Researcher: How does an antibody grip a site where charged side chains and exposed backbone lie among hydrophobic patches? That is the problem posed by this surface of excinuclease ABC subunit B from Paracoccaceae.

The target is: MLPLAFLVACATPQERCIAVASKDLRVVRALISETEGNLERGYAIRQDTVPNFTMSFCNQNGALTTCLNQTTTTVDKPVVIDFAAERKNLKELRTKERELGQRATVAAQQCQADYP

The starting Fv is: VH: EVQLVESGPALVKPTQTLTLTCSFSGFSATDPVFRMSWIRQPPGKALEWLALIQSVNGQDYITYSSSLKTRLTISKDTSKSQVVLTMTNMDPVDTATYYCARLAADVKVGASYFDLWGRGTLVTVSS VL: QPVLTQPPSASGTPGQRVTISCSGSSSNIGGGSVSWYQQVPGTAPKLLIYGNSNRASGVPDRFSGSKSATSASLAISGLQSEDEADYYCAARDFSEDDSDVFGGGTKLTVL

The two are predicted to dock like this:
Amino acid sequence: MLPLAFLVACATPQERCIAVASKDLRVVRALISETEGNLERGYAIRQDTVPNFTMSFCNQNGALTTCLNQTTTTVDKPVVIDFAAERKNLKELRTKERELGQRATVAAQQCQADYP
Amino acid sequence: EVQLVESGPALVKPTQTLTLTCSFSGFSATDPVFRMSWIRQPPGKALEWLALIQSVNGQDYITYSSSLKTRLTISKDTSKSQVVLTMTNMDPVDTATYYCARLAADVKVGASYFDLWGRGTLVTVSS
Amino acid sequence: QPVLTQPPSASGTPGQRVTISCSGSSSNIGGGSVSWYQQVPGTAPKLLIYGNSNRASGVPDRFSGSKSATSASLAISGLQSEDEADYYCAARDFSEDDSDVFGGGTKLTVL
């Protein structure tokens, strides 16, 4: 099974190395963005999966009829946040981002040396 | 039709308590997200945010301007479709037009903004 | 004093492009988004721009907004006489207490 670094074009060995080295930083940045959004909106978003029923035309034994299809869809639900806890979490995430940013820079330089 | 209408006294004497009412229609305080603010503007001066009351899934959260928080109380009356602001110990410097405004959010862009404003009510504080 | 800093005035002639700046900090604009309001004298403020660059319904496309780091800008192209108004930026502030903050306002004069 091939490592999943990039989807459309084959990544170079250097690009794959850099992507691995920066993964934790990207995760922390996504969490920062989410936490900032919660504070900006004043509430958090939870995505729920709900059944969705649609009617379509289908062929049953050579006859056109209507069929009930069940799929799932996601909906966004507002969720209460604790503002003080959210601000504390954001501060901790930004500290971690700075630390991981320094480490990712060093690791990316090593990737460039290892895979020119 | 979605509307906000401020009401209250036009004249208040120094040291008195001001009570302002924001009557809203076209949406409900029981909606999954309900957010209302009071904002004031002294004549010829800038807008100043005063308070926010927010309900998310029926749970209330209130915040006030830090410089005025000891003088302010915000509450809502769901059955009357009203939000009420009380401001104690009024002073001539509190002379201003007082607005209520609905605070909206956009999930996709992560934005918060005042999408609907009342017409405002002028409150003069004078002996 | 306002938390967000705007120039107190701006001016232009019809057809010109005018920009109005809004300077904040990492605890407000830097960590969130900016909205812009137009206030014609004697009227309530009206939403122009939200989420840094999104126009509110009914706002002409000659109004645009942008954000860079802790600052924001409102641009009005094709300036018209009815654009003469006060303009305010606003943002949420995430410092000690959750609050909304406004700029000091910019009086735009159309010459």

Modeller: All the structures and outcomes here are computed, with no experimental check. Numbering is sequential along each chain; antibody residues carry VH or VL, and unlabelled residues are the target's.

Researcher: VL Asp97, in CDR-L3, has no steady contact with the target. What does VL Asp97Pro do?

Modeller: Predicted binding is about the same, so the starting design stays. Proline only grazes Arg87, which suggests that this position contributes little directly.

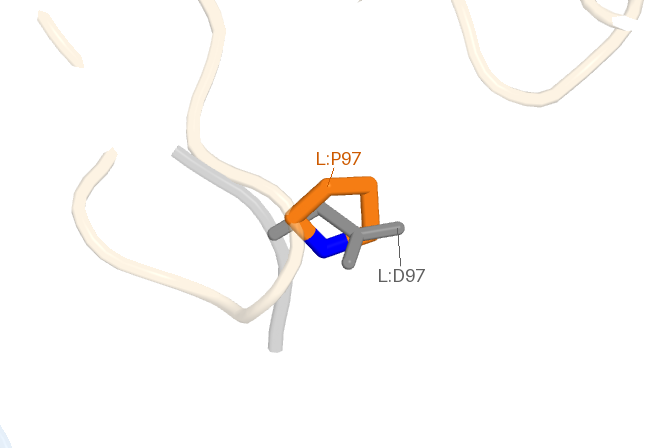
VL Asp97Pro, with the old side chain gray and the new one orange; target residues, blue in other close-ups, are too distant to be drawn. Dashes in these pictures mark polar contacts in a single prediction; the text goes by what most predictions agree on, which may be fewer bonds.

Researcher: VH Ser112, in CDR-H3, lies against Glu40 and hydrogen bonds to it through both side chain and backbone. What about VH Ser112Arg?

Modeller: It comes out level in the prediction and is not kept. Arginine still rests on Glu40 and bonds to its backbone, though the bond from its own backbone goes. VL Ser33 and VL Arg92 gain hydrogen bonds while VH Ala105 leaves Tyr43, so gains and losses may cancel.

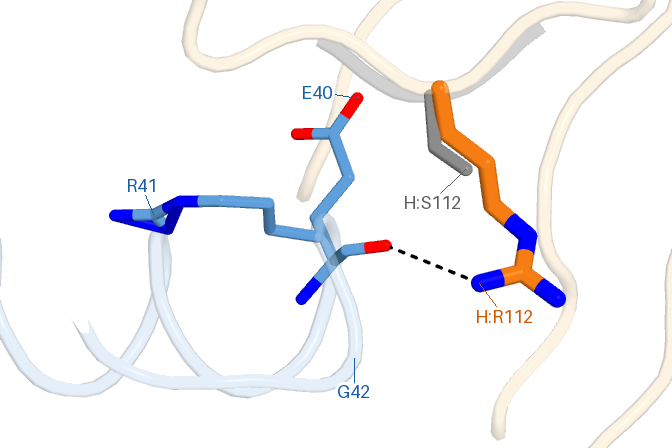
VH Ser112Arg beside target Glu40, Arg41 and Gly42.

Researcher: In the same loop, VH Ala105 touches Arg41 and Tyr43. How does VH Ala105Ser fare?

Modeller: It is expected neither to help nor to hurt, and alanine stays. Serine keeps Tyr43 and trades packing against Arg41 for a hydrogen bond to its backbone. That bond may only repay the cost of stripping water from the hydroxyl.

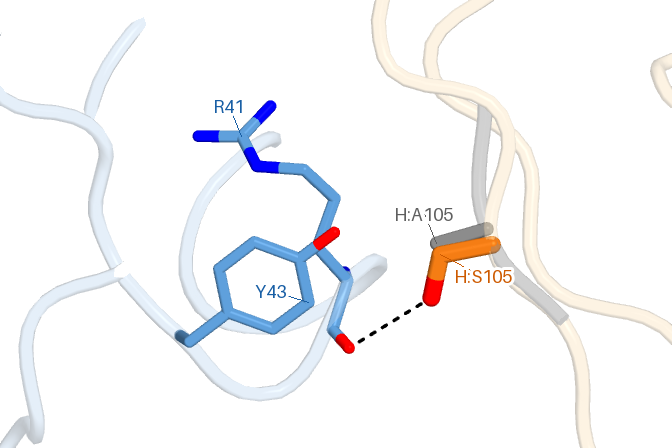
VH Ala105Ser with target Arg41 and Tyr43.

Researcher: VL Arg92, in CDR-L3, hydrogen bonds to the backbone of Glu40. What happens with VL Arg92Val?

Modeller: This mutant is predicted to bind better and becomes the best design so far. Valine sits against Glu40, and the VL Ser33 backbone gains a bond to that residue, although VL Asp98 loses contact with Phe83. A compact side chain may let Glu40 settle more comfortably against VL.

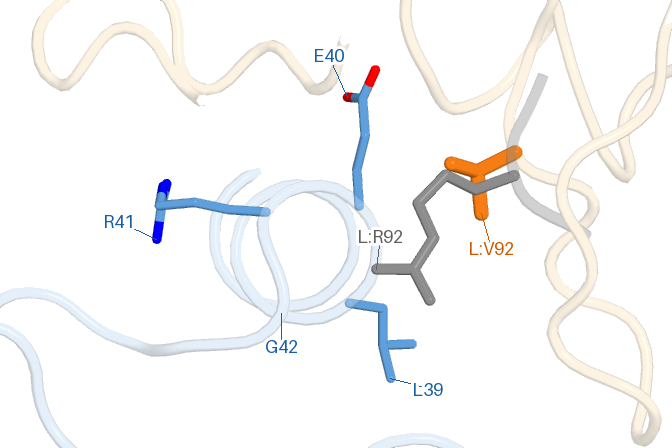
VL Arg92Val with target Leu39, Glu40, Arg41 and Gly42.

Researcher: VH Arg35, in CDR-H1, bonds to the Arg41 backbone, VH Ser112 bonds to the Glu40 backbone, and VL Asp98 forms a salt bridge with Arg87. What if VH Arg35Lys, VH Ser112Thr and VL Asp98Asn come together?

Modeller: The mutant is a far poorer predicted binder and is dropped. It has no reliable placement on the target. Lysine shortens the reach, threonine adds a branch and asparagine removes a charge, but this combination cannot separate their effects.

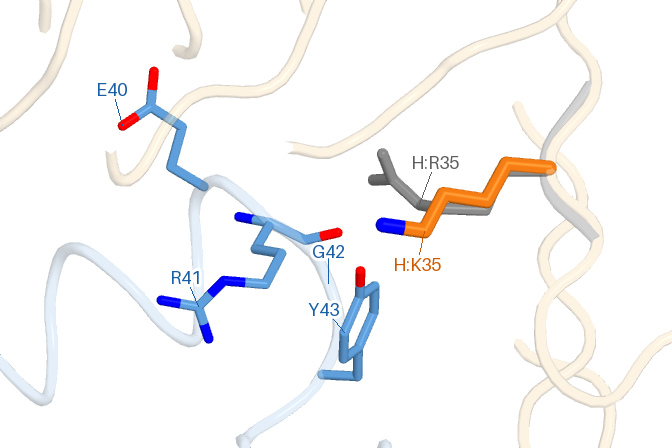
VH Arg35Lys, overlaid on the earlier design's pose, with target Glu40, Arg41, Gly42 and Tyr43.

Researcher: VH Val33 rests on Tyr43 and Pro78, VH Tyr61 lies against Phe83, and VL Gly32 brushes Glu40. How about VH Val33Ala, VH Tyr61Arg and VL Gly32Gln?

Modeller: Together they are expected to hurt greatly, and none is kept. No clear binding arrangement emerges. Weakening two hydrophobic contacts at once is a plausible cause, though the glutamine could also contribute.

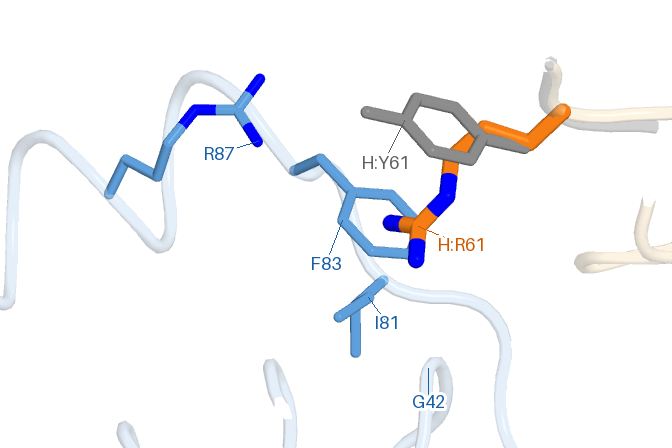
VH Tyr61Arg, overlaid on the earlier pose, with target Gly42, Ile81, Phe83 and Arg87.

Researcher: And VH Tyr61Ile alone, at that CDR-H2 contact with Phe83?

Modeller: It comes out far behind in the prediction, with no trustworthy pose, so tyrosine stays. Hydrophobicity alone seems insufficient: Phe83 may need the reach and flat face of an aromatic ring.

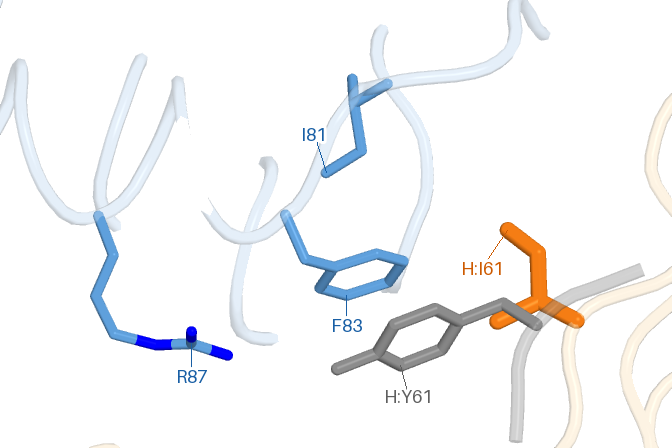
VH Tyr61Ile with target Ile81, Phe83 and Arg87.

Researcher: VL Phe94, in CDR-L3, covers Glu36, Leu39 and Glu40. Suppose VL Phe94Ala joins VH Ser112Thr, at the Glu40 backbone bond, and VL Asp98Leu, at the Arg87 salt bridge?

Modeller: That mutant is predicted to bind much worse and is set aside. Its contacts are too uncertain to read. The lost ring, the lost charge or the added branch could each be responsible.

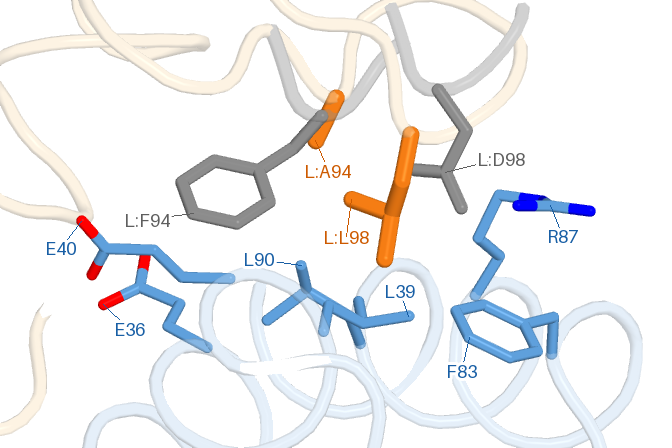
VL Phe94Ala and VL Asp98Leu, overlaid on the earlier pose, with target residues including Glu36, Leu39, Phe83 and Arg87.

Researcher: What does VH Val33Ile do in CDR-H1, where valine meets Tyr43 and Pro78?

Modeller: Predicted binding hardly moves, so valine remains. Isoleucine touches the same two residues, while VH Val107 picks up Tyr43 and VH Ala105 loses Arg41. There appears to be room for an extra carbon, but no reward for it.

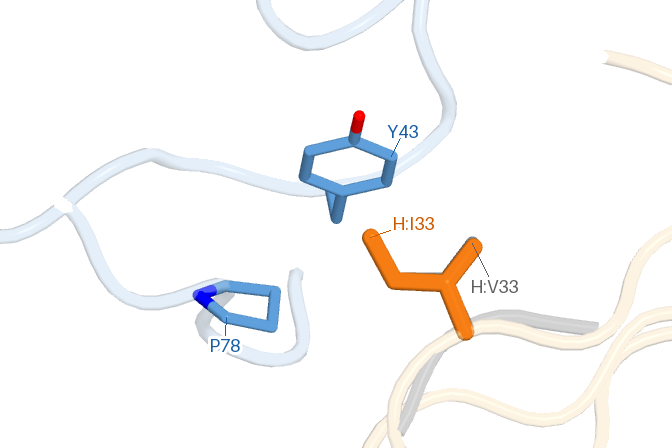
VH Val33Ile with target Tyr43 and Pro78.

Researcher: VL Gly31, in CDR-L1, skims target Glu36 and Arg94. What about VL Gly31Leu with VH Arg35Gln, at the Arg41 backbone bond, and VL Phe94Leu, over Glu36, Leu39 and Glu40?

Modeller: The combination falls far behind in the prediction and is discarded. It finds no dependable docking position. Glutamine may not reach the Arg41 backbone, or leucine may crowd the space that glycine leaves, but no single change is isolated.

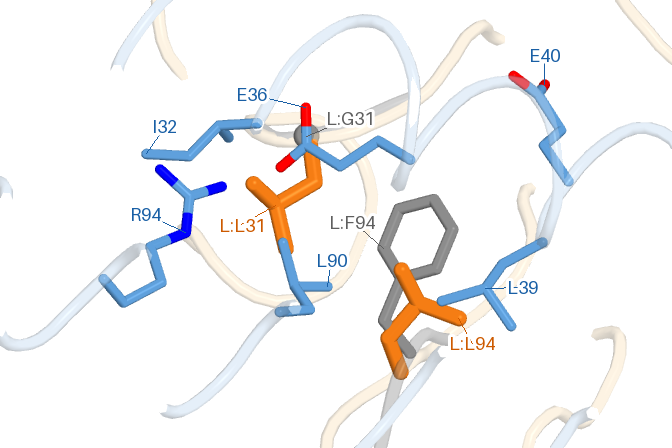
VL Phe94Leu and VL Gly31Leu, overlaid on the earlier pose, with target residues including Glu36, Leu39, Glu40 and Arg94.

Researcher: VH Val56, in CDR-H2, sits among Tyr43, Pro78 and Val80. How does VH Val56Met fare?

Modeller: It is a much poorer predicted binder, so valine stays. The mutant cannot be placed with confidence. A short, branched side chain probably fits among these three residues in a way that the longer, flexible methionine cannot.

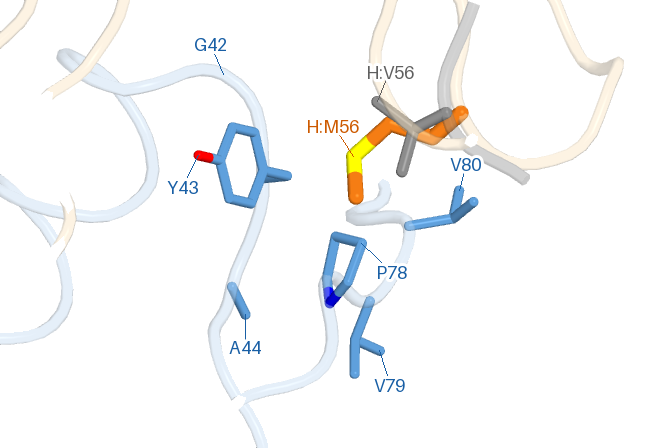
VH Val56Met, overlaid on the earlier pose, with target residues including Tyr43, Pro78 and Val80.

Researcher: What about VH Ser112Thr by itself, where serine touches Glu40 and bonds to its backbone?

Modeller: It is expected to hurt badly, and serine stays. The pose becomes uncertain, so this change could be enough to account for both earlier mutants containing it. Since the larger arginine is tolerated in the starting design, the likely trouble is branching next to the backbone rather than overall size.

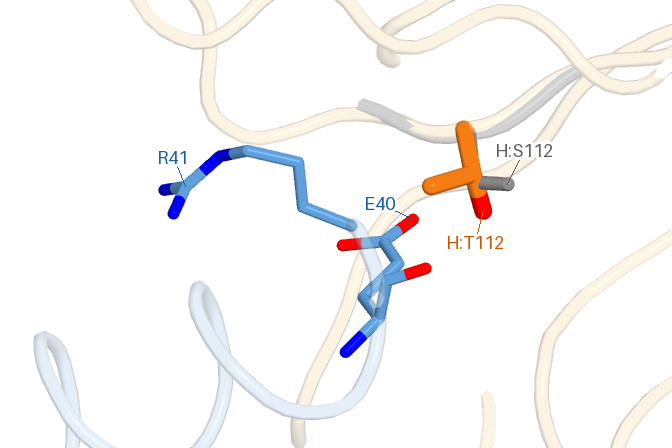
VH Ser112Thr, overlaid on the earlier pose, with target Glu40 and Arg41.

Researcher: VH Pro32 grazes Pro78, VL Gly32 brushes Glu40, and VL Phe94 covers Glu36, Leu39 and Glu40. What do VH Pro32Ser, VL Gly32Met and VL Phe94Leu do together?

Modeller: They come out ahead in the prediction, and all three join the best design so far. Methionine lies across Glu36 and Glu40. Leucine keeps only Leu39 of the ring's contacts but adds a backbone hydrogen bond to Arg87, and serine still just skims Pro78. Methionine may take over the helix surface that phenylalanine gives up, though the credit cannot be divided.

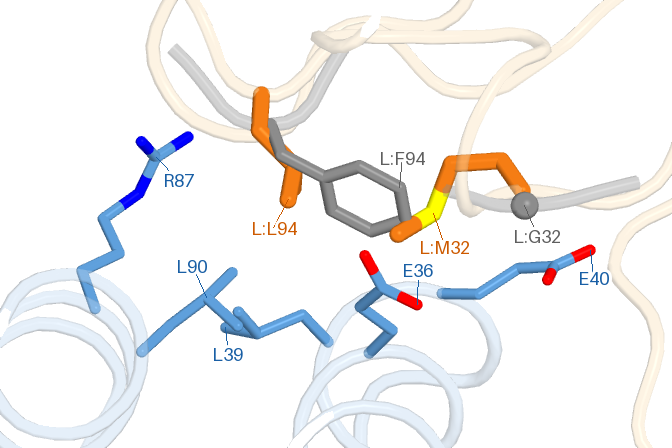
VL Phe94Leu and VL Gly32Met with target Glu36, Leu39, Glu40, Arg87 and Leu90.

Researcher: VH Gln59, in CDR-H2, rests on Val80, while VH Ala111 and VL Asp97 lightly touch Glu40 and Arg87, respectively. What about VH Gln59Glu, VH Ala111Leu and VL Asp97Pro?

Modeller: This mutant is a better predicted binder, and all three changes carry forward. Glutamate stays on Val80, leucine hardly reaches Glu40, and proline has no lasting contact. Elsewhere the VH Gly110 backbone gains a bond to Arg41, and VL Leu94 loses its bond to Arg87. These contacts do not clearly explain the gain; a shift in loop shape is one possibility.

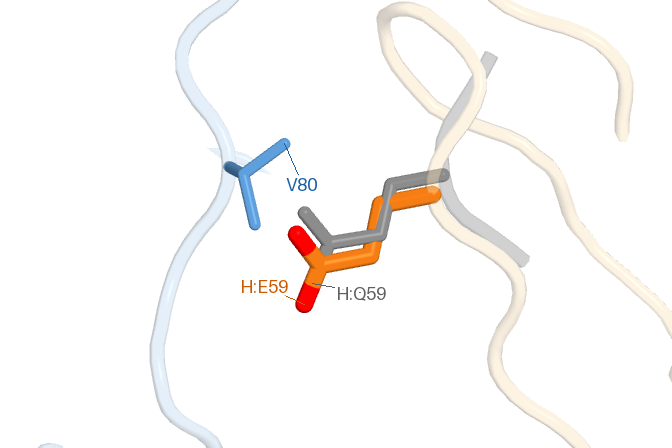
VH Gln59Glu with target Val80.

Researcher: VL Leu94 now lies against Leu39. What happens with VL Leu94Ile?

Modeller: The prediction is essentially unchanged, and leucine stays. Isoleucine also meets Leu39, while VH Gln54 gains contact with Gly42 and VL Asp98 with Phe83. Either aliphatic shape seems to serve this patch.

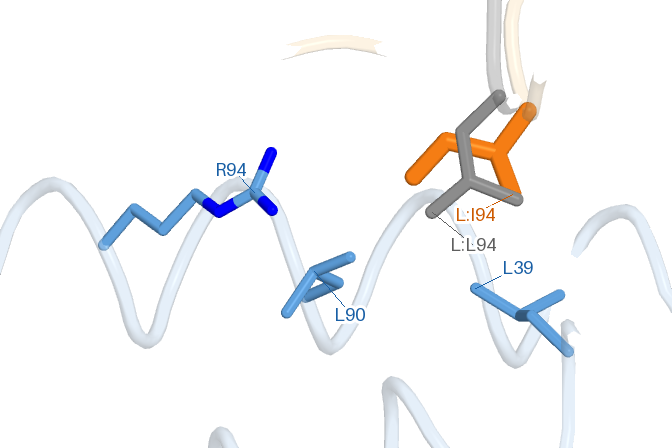
VL Leu94Ile with target Leu39, Leu90 and Arg94.

Researcher: And VL Gly31Met, where glycine just brushes Glu36?

Modeller: It is predicted to bind far worse, so glycine remains. Methionine rests on Glu36, VH Gln54 gains Gly42 and VH Val56 gains Val79, so the contacts do not explain the loss. The loop may need glycine's backbone freedom, which would also fit the earlier mutant containing VL Gly31Leu.

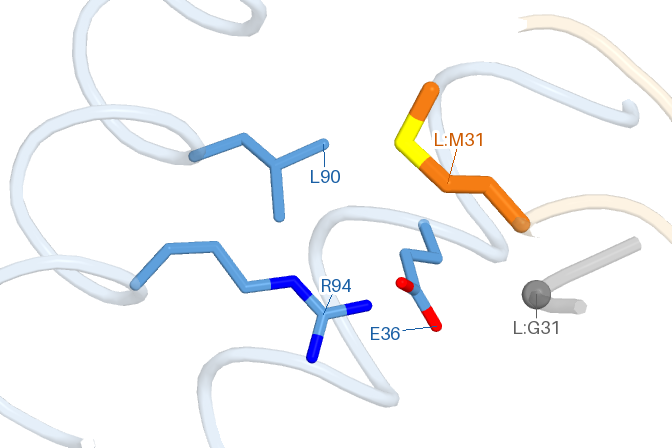
VL Gly31Met with target Glu36, Leu90 and Arg94.

Researcher: VH Val33 meets Tyr43 and Pro78, the VH Gly110 backbone bonds to Arg41, and VL Ser33 bonds to Glu40 through side chain and backbone. How about VH Val33Leu, VH Gly110Glu and VL Ser33Asp?

Modeller: They are expected to hurt severely and are not kept. No convincing pose results. Aspartate could repel Glu40, and replacing glycine could distort CDR-H3, but neither can be separated from the leucine's effect.

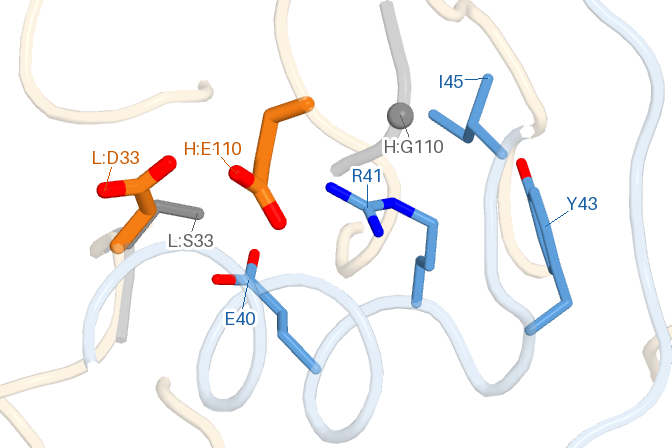
VH Gly110Glu and VL Ser33Asp, overlaid on the earlier pose, with target Glu40, Arg41, Tyr43 and Ile45.

Researcher: Which design is best overall?

Modeller: The one carrying VH Pro32Ser, VH Gln59Glu, VH Ala111Leu, VL Gly32Met, VL Arg92Val, VL Phe94Leu and VL Asp97Pro. It is predicted to bind far better than the start, with moderate confidence in its interface.

Its sequence is: VH: EVQLVESGPALVKPTQTLTLTCSFSGFSATDSVFRMSWIRQPPGKALEWLALIQSVNGEDYITYSSSLKTRLTISKDTSKSQVVLTMTNMDPVDTATYYCARLAADVKVGLSYFDLWGRGTLVTVSS VL: QPVLTQPPSASGTPGQRVTISCSGSSSNIGGMSVSWYQQVPGTAPKLLIYGNSNRASGVPDRFSGSKSATSASLAISGLQSEDEADYYCAAVDLSEPDSDVFGGGTKLTVL

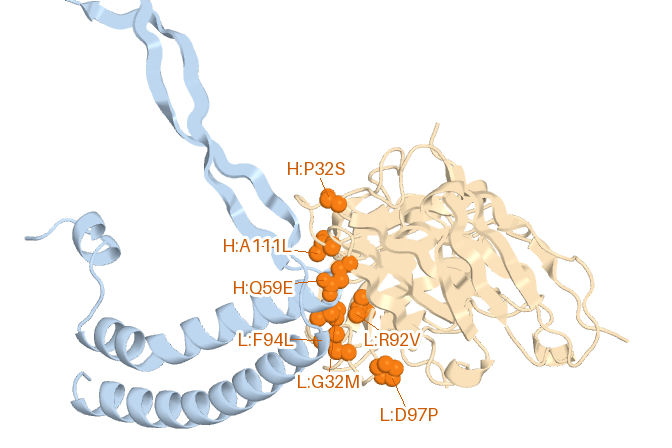
The whole final complex, with the target pale blue, the binder pale orange and side chains that differ from the start as orange spheres.

Researcher: What does this target want from a binder?

Modeller: The predictions favor surrounding Glu40 with hydrogen bonds from VL Ser33 and VH Ser112 and nonpolar packing from VL Val92 and VL Met32. Of these, VL Val92 is the only gain shown by a single change. They favor leucine or isoleucine at VL position 94 against Leu39, compact branched side chains at VH positions 33 and 56 against Tyr43 and Pro78, and the ring of VH Tyr61 against Phe83.

The modelled interface also uses VH Arg35, VH Gln54 and VH Asn57 to bond to exposed backbone, VH Val107 to cover the patch around Ile45, and VL Asp98 to pair with Arg87, although none of these is changed in isolation.

The predictions disfavor threonine at VH position 112, methionine at VH position 56, isoleucine at VH position 61 and a bulky replacement for VL Gly31. Shape appears to matter as much as chemical class, and added contacts alone do not make a better predicted binder.